Nanobody variants against the plasmid maintenance system killer protein

The target is the bacterial plasmid maintenance system killer protein: MIRTIKHTGLKRLFERDETKGLPADKIKRIKAILFALETATSPEQLNLFPGARVHPLKGDLKGYWSASVSGNWRIIFRYDEGDVYDVDLVDYH

The starting nanobody, numbered sequentially and not by an antibody scheme, is: QVQLQESGGGLVQAGGSLRLSCAASGYDGILDLAGWYRQAPGKEREFVAAITADGRTKYADSVKGRFTISRDNAKNTVYLQMNSLKPEDTAVYYCAAVATEGGYPSAYWGQGTQVTVSS

The two are predicted to dock like this:
Amino acid sequence: MIRTIKHTGLKRLFERDETKGLPADKIKRIKAILFALETATSPEQLNLFPGARVHPLKGDLKGYWSASVSGNWRIIFRYDEGDVYDVDLVDYH
Amino acid sequence: QVQLQESGGGLVQAGGSLRLSCAASGYDGILDLAGWYRQAPGKEREFVAAITADGRTKYADSVKGRFTISRDNAKNTVYLQMNSLKPEDTAVYYCAAVATEGGYPSAYWGQGTQVTVSS
Repeated sequence: MIRTIKHTGLKRLFERDETKGLPADKIKRIKAILFALETATSPEQLNLFPGARVHPLKGDLKGYWSASVSGNWRIIFRYDEGDVYDVDLVDYH
Repeated sequence: QVQLQESGGGLVQAGGSLRLSCAASGYDGILDLAGWYRQAPGKEREFVAAITADGRTKYADSVKGRFTISRDNAKNTVYLQMNSLKPEDTAVYYCAAVATEGGYPSAYWGQGTQVTVSS
């Protein structure tokens, strides 16, 4: 289950279904990824989404995983024994 | 377009049971993911339970052992059996699903059904 969310816009979406501060054309996919994170028993299960390219991160983000939303937009998170922490939405150019 | 319709809500006394249903229409495939969220007045929406296409389930700690999620793929319907209901289970229950159309997964939500548990 998702335990903590860092990104303010994701937190509003997850808790109150508010879309302010999020890319409007990606809301449905973001919601689908968040819903899948609630049920995930491993980060790799998010690969049911085409193009998600789920992989662990290295360096300063060791312990995080990345799933692609679209283009350079990614949801990153920490995973520990069925729970998901520090969910964030990032745009890498 | 995928549409979700909840049913089975109502008023029940504490200790009682209800079974919620969520029927999906406008989709010929198997839902990748389906489940239930709930929202009580003045509170944030919370996860209740979910089931994957291959039958794996997950429950919020507050409902484990009391609620059971299941699905009938032939009817494209998801069920939530709620036993040993408590007044704190009073909420609007929303069905949610992920469906993939043309390789693009999207989330869909129902309108909600009221569950009221009296003491």

All structures and outcomes here are computed by comparing predicted complexes, and none has been measured.

The first variant mutates Asp32 to Asn in the nanobody's CDR1, and predicted affinity is essentially unchanged. The aspartate only grazes target Leu48, and the asparagine just brushes Leu48 and Phe49. A few contacts elsewhere drop out, including hydrogen bonds to target Glu15 and Gln45, with no clear net cost. The starting design remains the current lead.

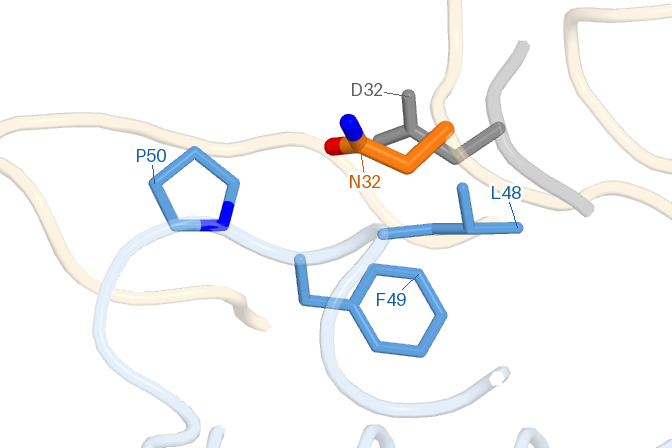
Asp32 to Asn is shown with the old side chain in gray, the new one in orange, and target Leu48, Phe49 and Pro50 in blue. These views use one predicted model apiece and draw its polar contacts as dashes; the description keeps to bonds found in a majority of the models.

Next comes Ser106 to Leu in CDR3, and predicted affinity increases. Serine rests against target Lys28, while leucine reaches Arg29 as well. Lysine and arginine carry long hydrocarbon stems beneath their charged tips, so a greasy side chain can plausibly gain by lying across them. Other contacts shift too, with binder Lys58 gaining a hydrogen bond to the backbone of target Glu38 and binder Asp61 losing its salt bridge to target Arg3. Leu106 is carried forward.

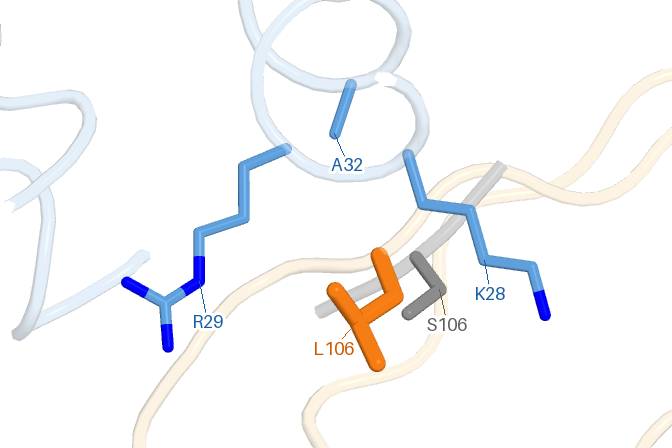
Ser106 to Leu is shown beside target Lys28, Arg29 and Ala32.

With Leu106 in place, Asp32 to Asn is tested again and leaves the modelled interface about as good as before. Both side chains now lie against target Phe49, a contact that seems indifferent to the choice of acid or amide. The current lead keeps Asp32.

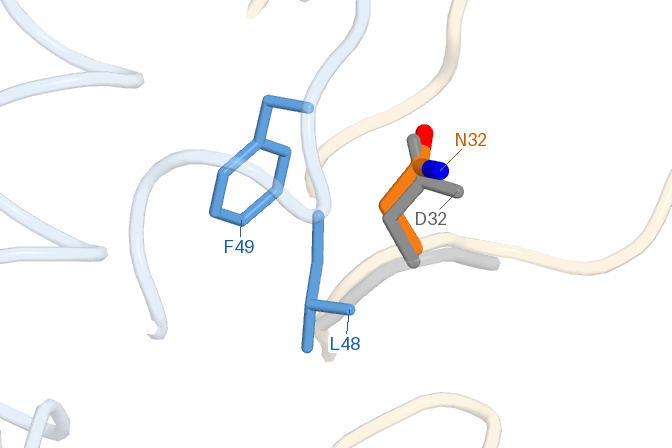
Asp32 to Asn is shown with target Leu48 and Phe49.

Mutating Pro105 to Gly in CDR3 is expected to help. Proline sits against target Phe49, whereas glycine makes only glancing contact with Lys28, Arg29, Ala32, Phe49 and Pro50. Direct packing therefore does not explain the gain. One possibility is that the proline ring restricts the loop's backbone in a way that suits this site poorly. This variant becomes the current lead.

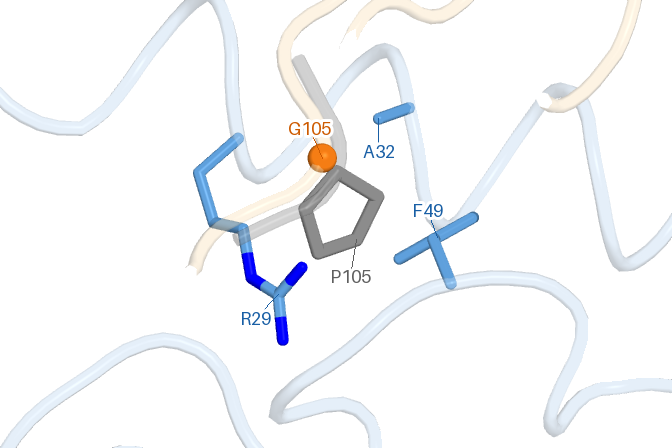
Pro105 to Gly is shown among target Arg29, Ala32 and Phe49.

With Ala34 to Tyr in CDR1, predicted affinity decreases sharply. Neither residue does more than skim target Phe35, so the large ring adds no useful surface, and binder Phe47 loses its contact with target Thr39. Hydrogen bonds gained elsewhere do not make up for it. The tyrosine may crowd the nanobody's own structure, though the contacts cannot establish that. Ala34 stays.

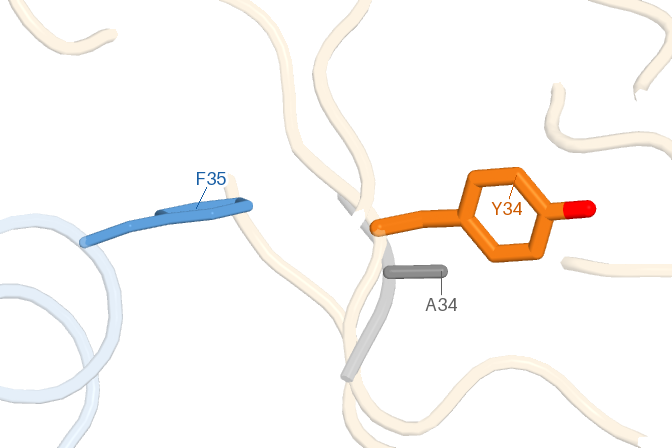
Ala34 to Tyr is shown near target Phe35.

The next variant combines Leu33 to Met in CDR1 with Ala97 to Trp and Gly105 to Thr in CDR3. The modelled interface deteriorates severely, to the point that the nanobody cannot be placed reliably. In the current lead, Leu33 nestles against target Phe35, Ala36 and Thr39, while Ala97 and Gly105 hardly meet the target. Disturbed packing or added bulk could each be responsible, and all three mutations are dropped.

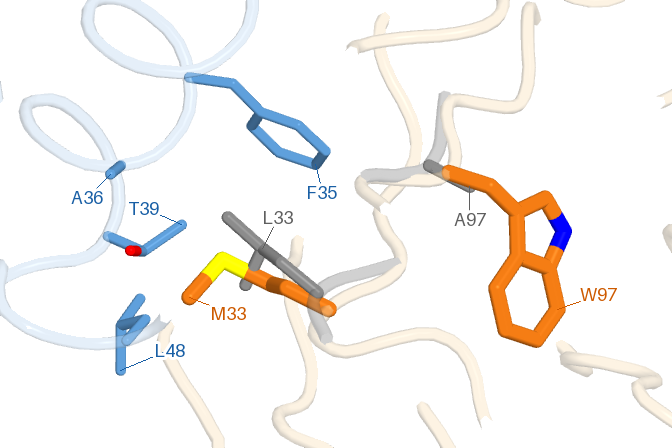
Leu33 to Met and Ala97 to Trp are overlaid on the earlier design's pose, with target Phe35, Ala36, Thr39 and Leu48.

Gly103 to Lys, also in CDR3, makes no appreciable difference to predicted affinity. Either residue sits at the fringe of target Pro50 and Gly51. The lysine probably extends into solvent, where its length and charge count for little, and it is not adopted.

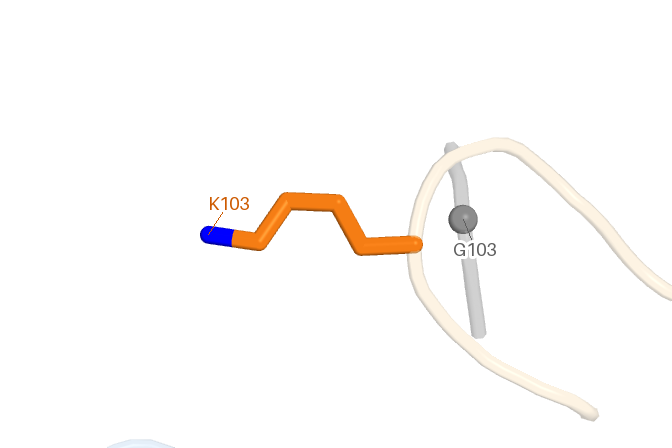
Gly103 to Lys is shown with no target residue near enough to be drawn.

Changing Thr100 to Tyr in the same loop is expected to hurt. Threonine leans on target Pro50, and tyrosine keeps that contact while adding a hydrogen bond to the backbone of Leu48. The contacts do not account for the loss, although an extra hydrogen bond need not be a net gain when both partners must give up water to form it. Thr100 is retained.

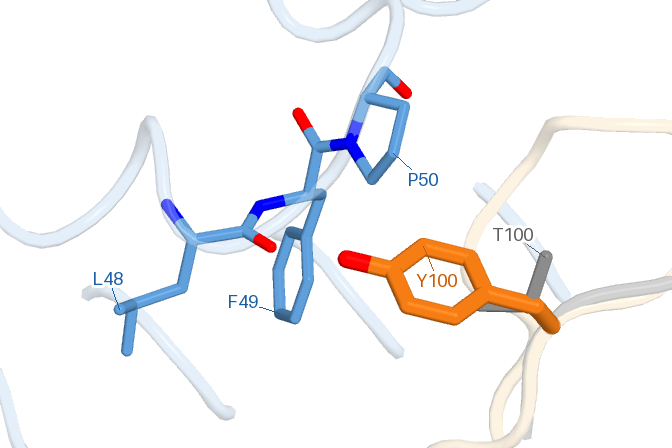
Thr100 to Tyr is shown beside target Leu48, Phe49 and Pro50.

At the end of CDR3, Tyr108 to Gln decreases predicted affinity. The tyrosine lies against target Lys28, which glutamine scarcely reaches, and binder Tyr104 also comes away from target Arg29. A flat aromatic ring likely covers the lysine's stem better than a flexible polar side chain can. The current lead keeps Tyr108.

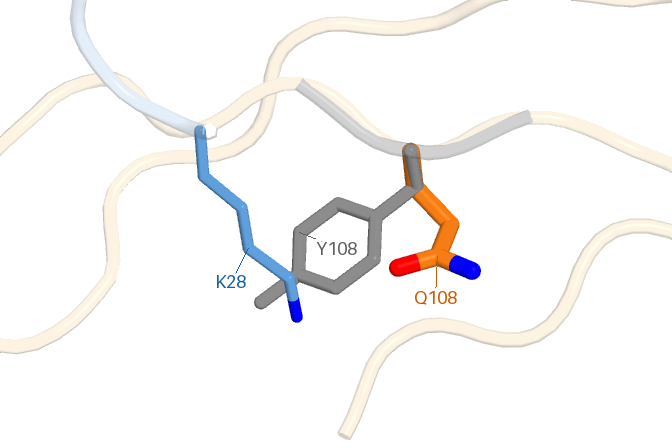
Tyr108 to Gln is shown with target Lys28.

Gly105 to Asp in CDR3 brings a large decrease in predicted affinity. Glycine fits loosely between target Arg29 and the patch around Phe49, but with aspartate there is no trustworthy model of the complex. A nearby arginine is evidently not enough to make this acid favorable. Its short side chain may hold the charge against nonpolar surface without reaching a partner. The mutation is discarded.

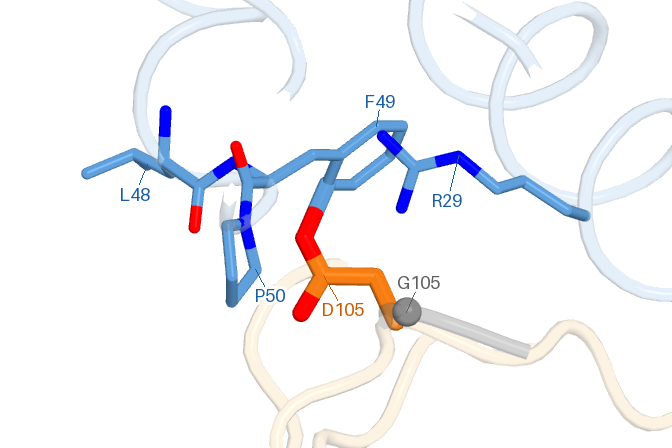
Gly105 to Asp is shown with target Arg29, Leu48, Phe49 and Pro50.

When Arg56 to Lys in CDR2 is paired with Gly105 to Pro in CDR3, the modelled interface deteriorates markedly. Arginine lies along target Gln45 and hydrogen bonds to it, whereas lysine keeps only a faint contact. Proline returns to its place against target Phe49. Since proline already fared worse than glycine on its own, it probably contributes, but the cost of the lysine cannot be separated out. Neither is kept.

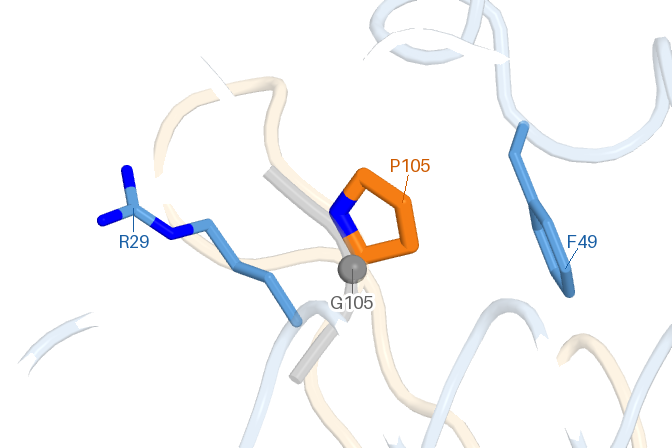
Gly105 to Pro is shown with target Arg29 and Phe49.

Leu106 to Phe in CDR3 lowers predicted affinity. Both residues contact target Lys28 and Arg29, so no lost partner explains the result. As leucine has now outperformed both serine and phenylalanine, the position seems to favor a medium-sized aliphatic group that can mold itself to those two stems. Leu106 stays.

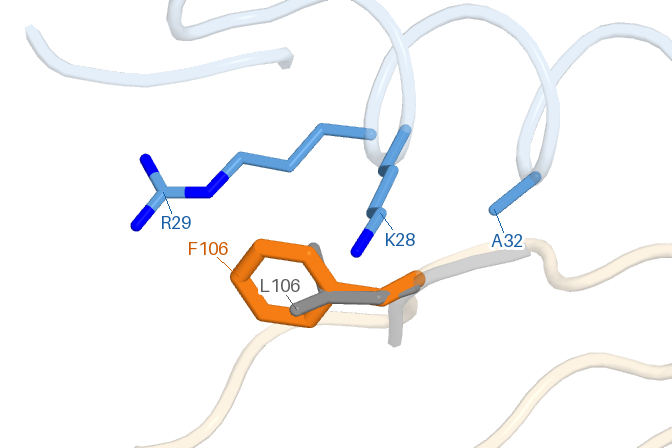
Leu106 to Phe is shown beside target Lys28, Arg29 and Ala32.

Another pair is Arg56 to Tyr in CDR2 with Ala96 to Pro at the base of CDR3, and the modelled interface improves. Position 56 trades its hydrogen bond and packing with target Gln45 for contact with Thr41. Proline rests on target Phe35 just as alanine does, while binder Val98 loses touch with target Phe49. The proline might steady the loop, or the tyrosine's new contact might matter, but neither is tested alone. Both enter the current lead.

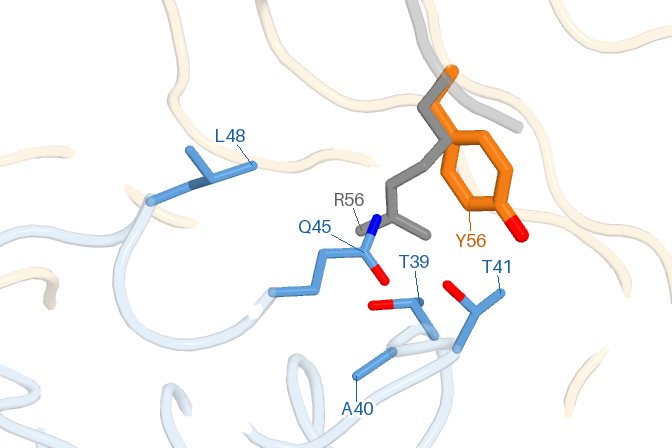
Arg56 to Tyr is shown with target Thr39, Ala40, Thr41, Gln45 and Leu48.

The following variant spans all three loops, with Asp32 to Asn, Tyr56 to Arg and Gly105 to Glu. Predicted affinity increases. Glu105 preserves the backbone hydrogen bond that glycine now makes to target Arg29, and adds a salt bridge to that arginine, packing against Phe49 and a hydrogen bond to the backbone of Gly51. Being one carbon longer than aspartate may let it lie across the ring and still deliver its charge to polar partners.

Meanwhile, binder Asn32 stays on target Phe49 and exchanges contact with Pro50 for a hydrogen bond to the Leu48 backbone, and binder Arg56 recovers target Gln45. Nearby, binder Val98 regains target Phe49 as binder Thr100 leaves target Pro50. The glutamate's contacts are suggestive, but the gain belongs to the combination, and all three mutations are carried forward.

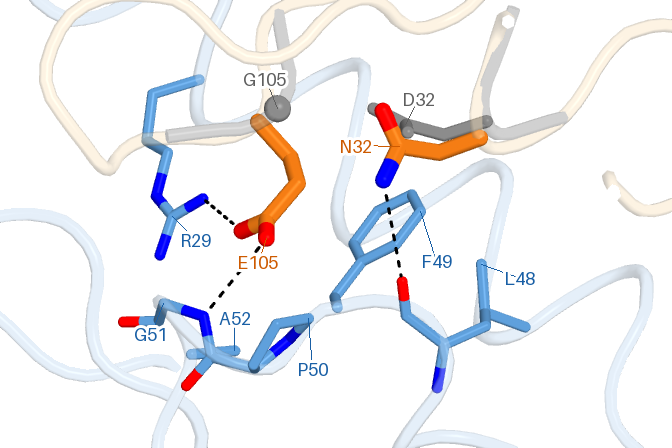
Gly105 to Glu and Asp32 to Asn are shown with target Arg29 and the stretch from Leu48 to Ala52.

Gly35 to Thr in CDR1, together with Glu105 to Asp in CDR3, is expected to hurt badly. No dependable binding arrangement emerges, so the new contacts are unknown. Shortening the acid could break its links to target Arg29 and Gly51, in line with the earlier aspartate result. Binder Gly35 only grazes target Phe35, but a branched residue there might also cause crowding. The current lead is unchanged.

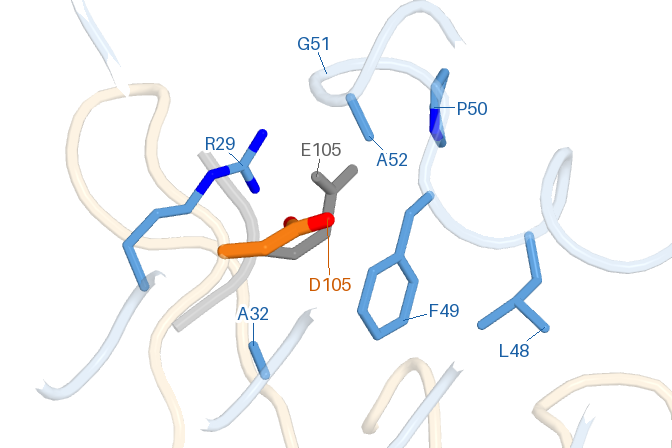
Glu105 to Asp is overlaid on the earlier design's pose, with target Arg29, Ala32 and Leu48 through Ala52.

For Lys58 to Tyr in CDR2, predicted affinity decreases steeply. Lysine runs past target Met1, Thr39 and Thr41 and hydrogen bonds to the backbone of Glu38. Tyrosine keeps the threonines but gives up Met1 and Glu38 to press against Gln45 and hydrogen bond with it. Binder Arg56, Ala50 and Asn32 lose their packing with target Gln45, Thr39 and Phe49, respectively. The ring appears to compete with Arg56 and unsettle its neighbors, so Lys58 stays.

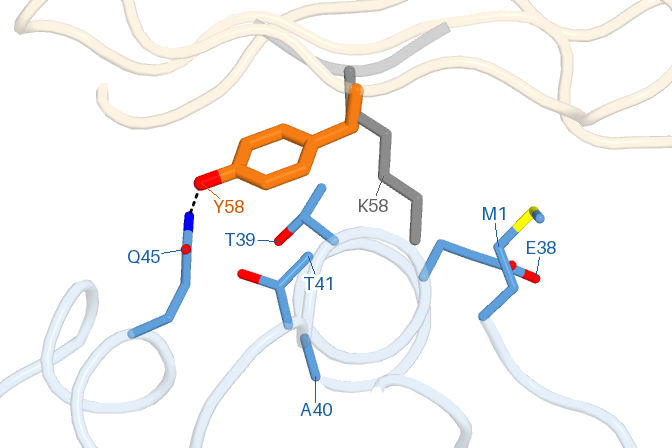
Lys58 to Tyr is shown with target Met1, Glu38, Thr39, Ala40, Thr41 and Gln45.

Leu33 to Asn, Arg56 to Thr and Val98 to Glu place a mutation in each CDR, and the modelled interface deteriorates drastically, leaving no credible docked structure. In the current lead, Leu33 and Val98 together cover target Ala32, Phe35, Ala36, Thr39 and Phe49. Burying an amide and an acid on that largely nonpolar surface is likely costly, and threonine is probably too short to replace arginine at target Gln45. The individual effects are unresolved, and the variant is set aside.

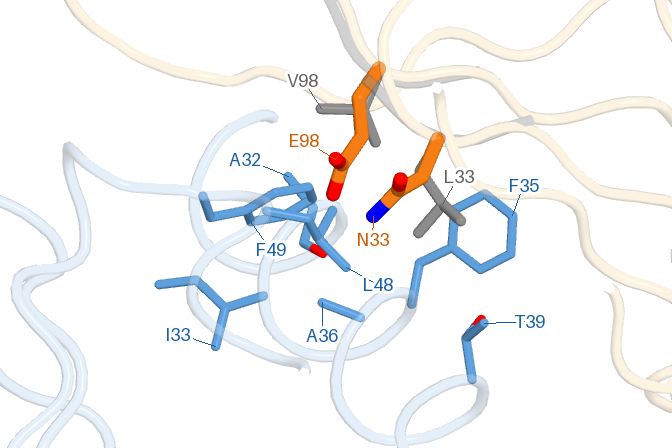
Val98 to Glu and Leu33 to Asn are overlaid on the earlier design's pose, with target residues including Ala32, Phe35, Ala36, Thr39 and Phe49.

Trimming Ala107 to Gly in CDR3 is expected to hurt. The main-chain hydrogen bond with target Lys28 survives, but packing against Lys31 and Ala32 disappears with the methyl group. Binder Val98 also slips off target Phe35, and new framework contacts do not compensate. The methyl seems to fill a small space against the target helix, and Ala107 is kept.

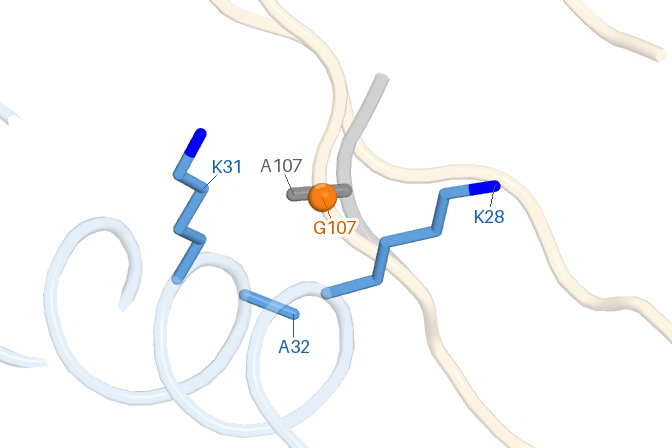
Ala107 to Gly is shown beside target Lys28, Lys31 and Ala32.

With the adjacent CDR3 mutations Tyr104 to Trp and Glu105 to Leu, predicted affinity decreases greatly. Tryptophan extends beyond target Arg29 to Arg53, Ser68, Val69 and Ser70, and leucine spreads over Phe49 through Ala52. The backbone hydrogen bond to Arg29 remains, but the salt bridge and the bond to Gly51 are gone. Binder Arg56 also loses target Gln45, and binder Val98 loses target Phe49. Broader packing apparently fails to replace these interactions, though neither mutation can be blamed alone. Both are dropped.

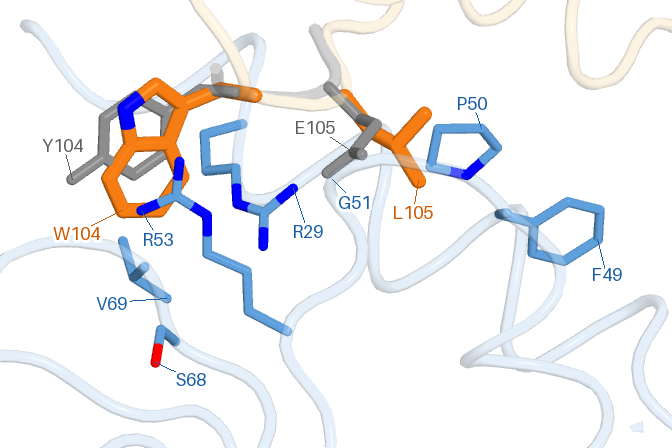
Glu105 to Leu and Tyr104 to Trp are shown with target Arg29, Phe49, Pro50, Gly51, Arg53, Ser68 and Val69.

The best design overall differs from the start by Asp32 to Asn, Ala96 to Pro, Pro105 to Glu and Ser106 to Leu. Its predicted affinity is far higher than that of the starting nanobody, and its interface is modelled with confidence.

Its sequence is: QVQLQESGGGLVQAGGSLRLSCAASGYDGILNLAGWYRQAPGKEREFVAAITADGRTKYADSVKGRFTISRDNAKNTVYLQMNSLKPEDTAVYYCPAVATEGGYELAYWGQGTQVTVSS

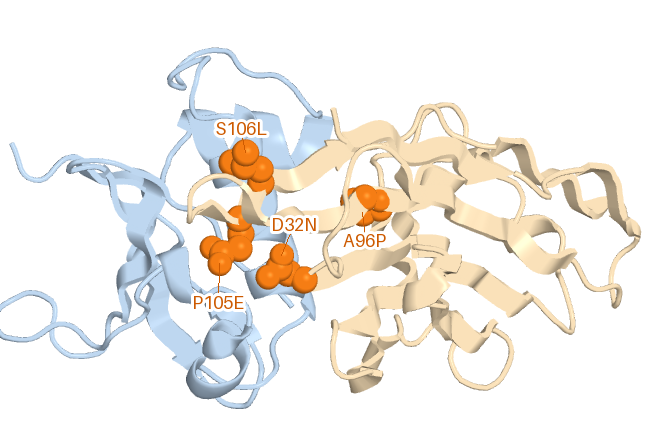
The whole final complex is shown with the target in pale blue, the binder in pale orange and the side chains that differ from the start as orange spheres.

Against this target, the predictions favor a compact nonpolar center covering target Ala32, Phe35, Ala36 and Phe49. Binder Leu33 and Val98 supply much of it, with Tyr37, Ala50 and Pro96 also gathered around target Phe35. Beside it, target Lys28, Arg29 and Lys31 serve as packing surfaces, best matched among the variants tested by leucine at binder position 106, alanine at 107 and tyrosine at 108.

Around that center, the favored polar residues have enough reach to meet specific partners. Binder Glu105 links target Arg29 and the Gly51 backbone, binder Lys58 reaches the target's Glu38 backbone, and binder Arg56 meets target Gln45, although tyrosine at 56 also appears in an improved variant. Support for Glu105, Pro96 and Asn32 comes only from combinations, and Asn32 alone is neutral.

The predictions argue against aspartate or proline at binder position 105, against the aromatic replacements tried at 34, 58, 100 and 106, and, more tentatively, against polar groups in the nonpolar center. A side chain that touches more of the target can still lower predicted affinity, so check what it displaces as well as what it adds.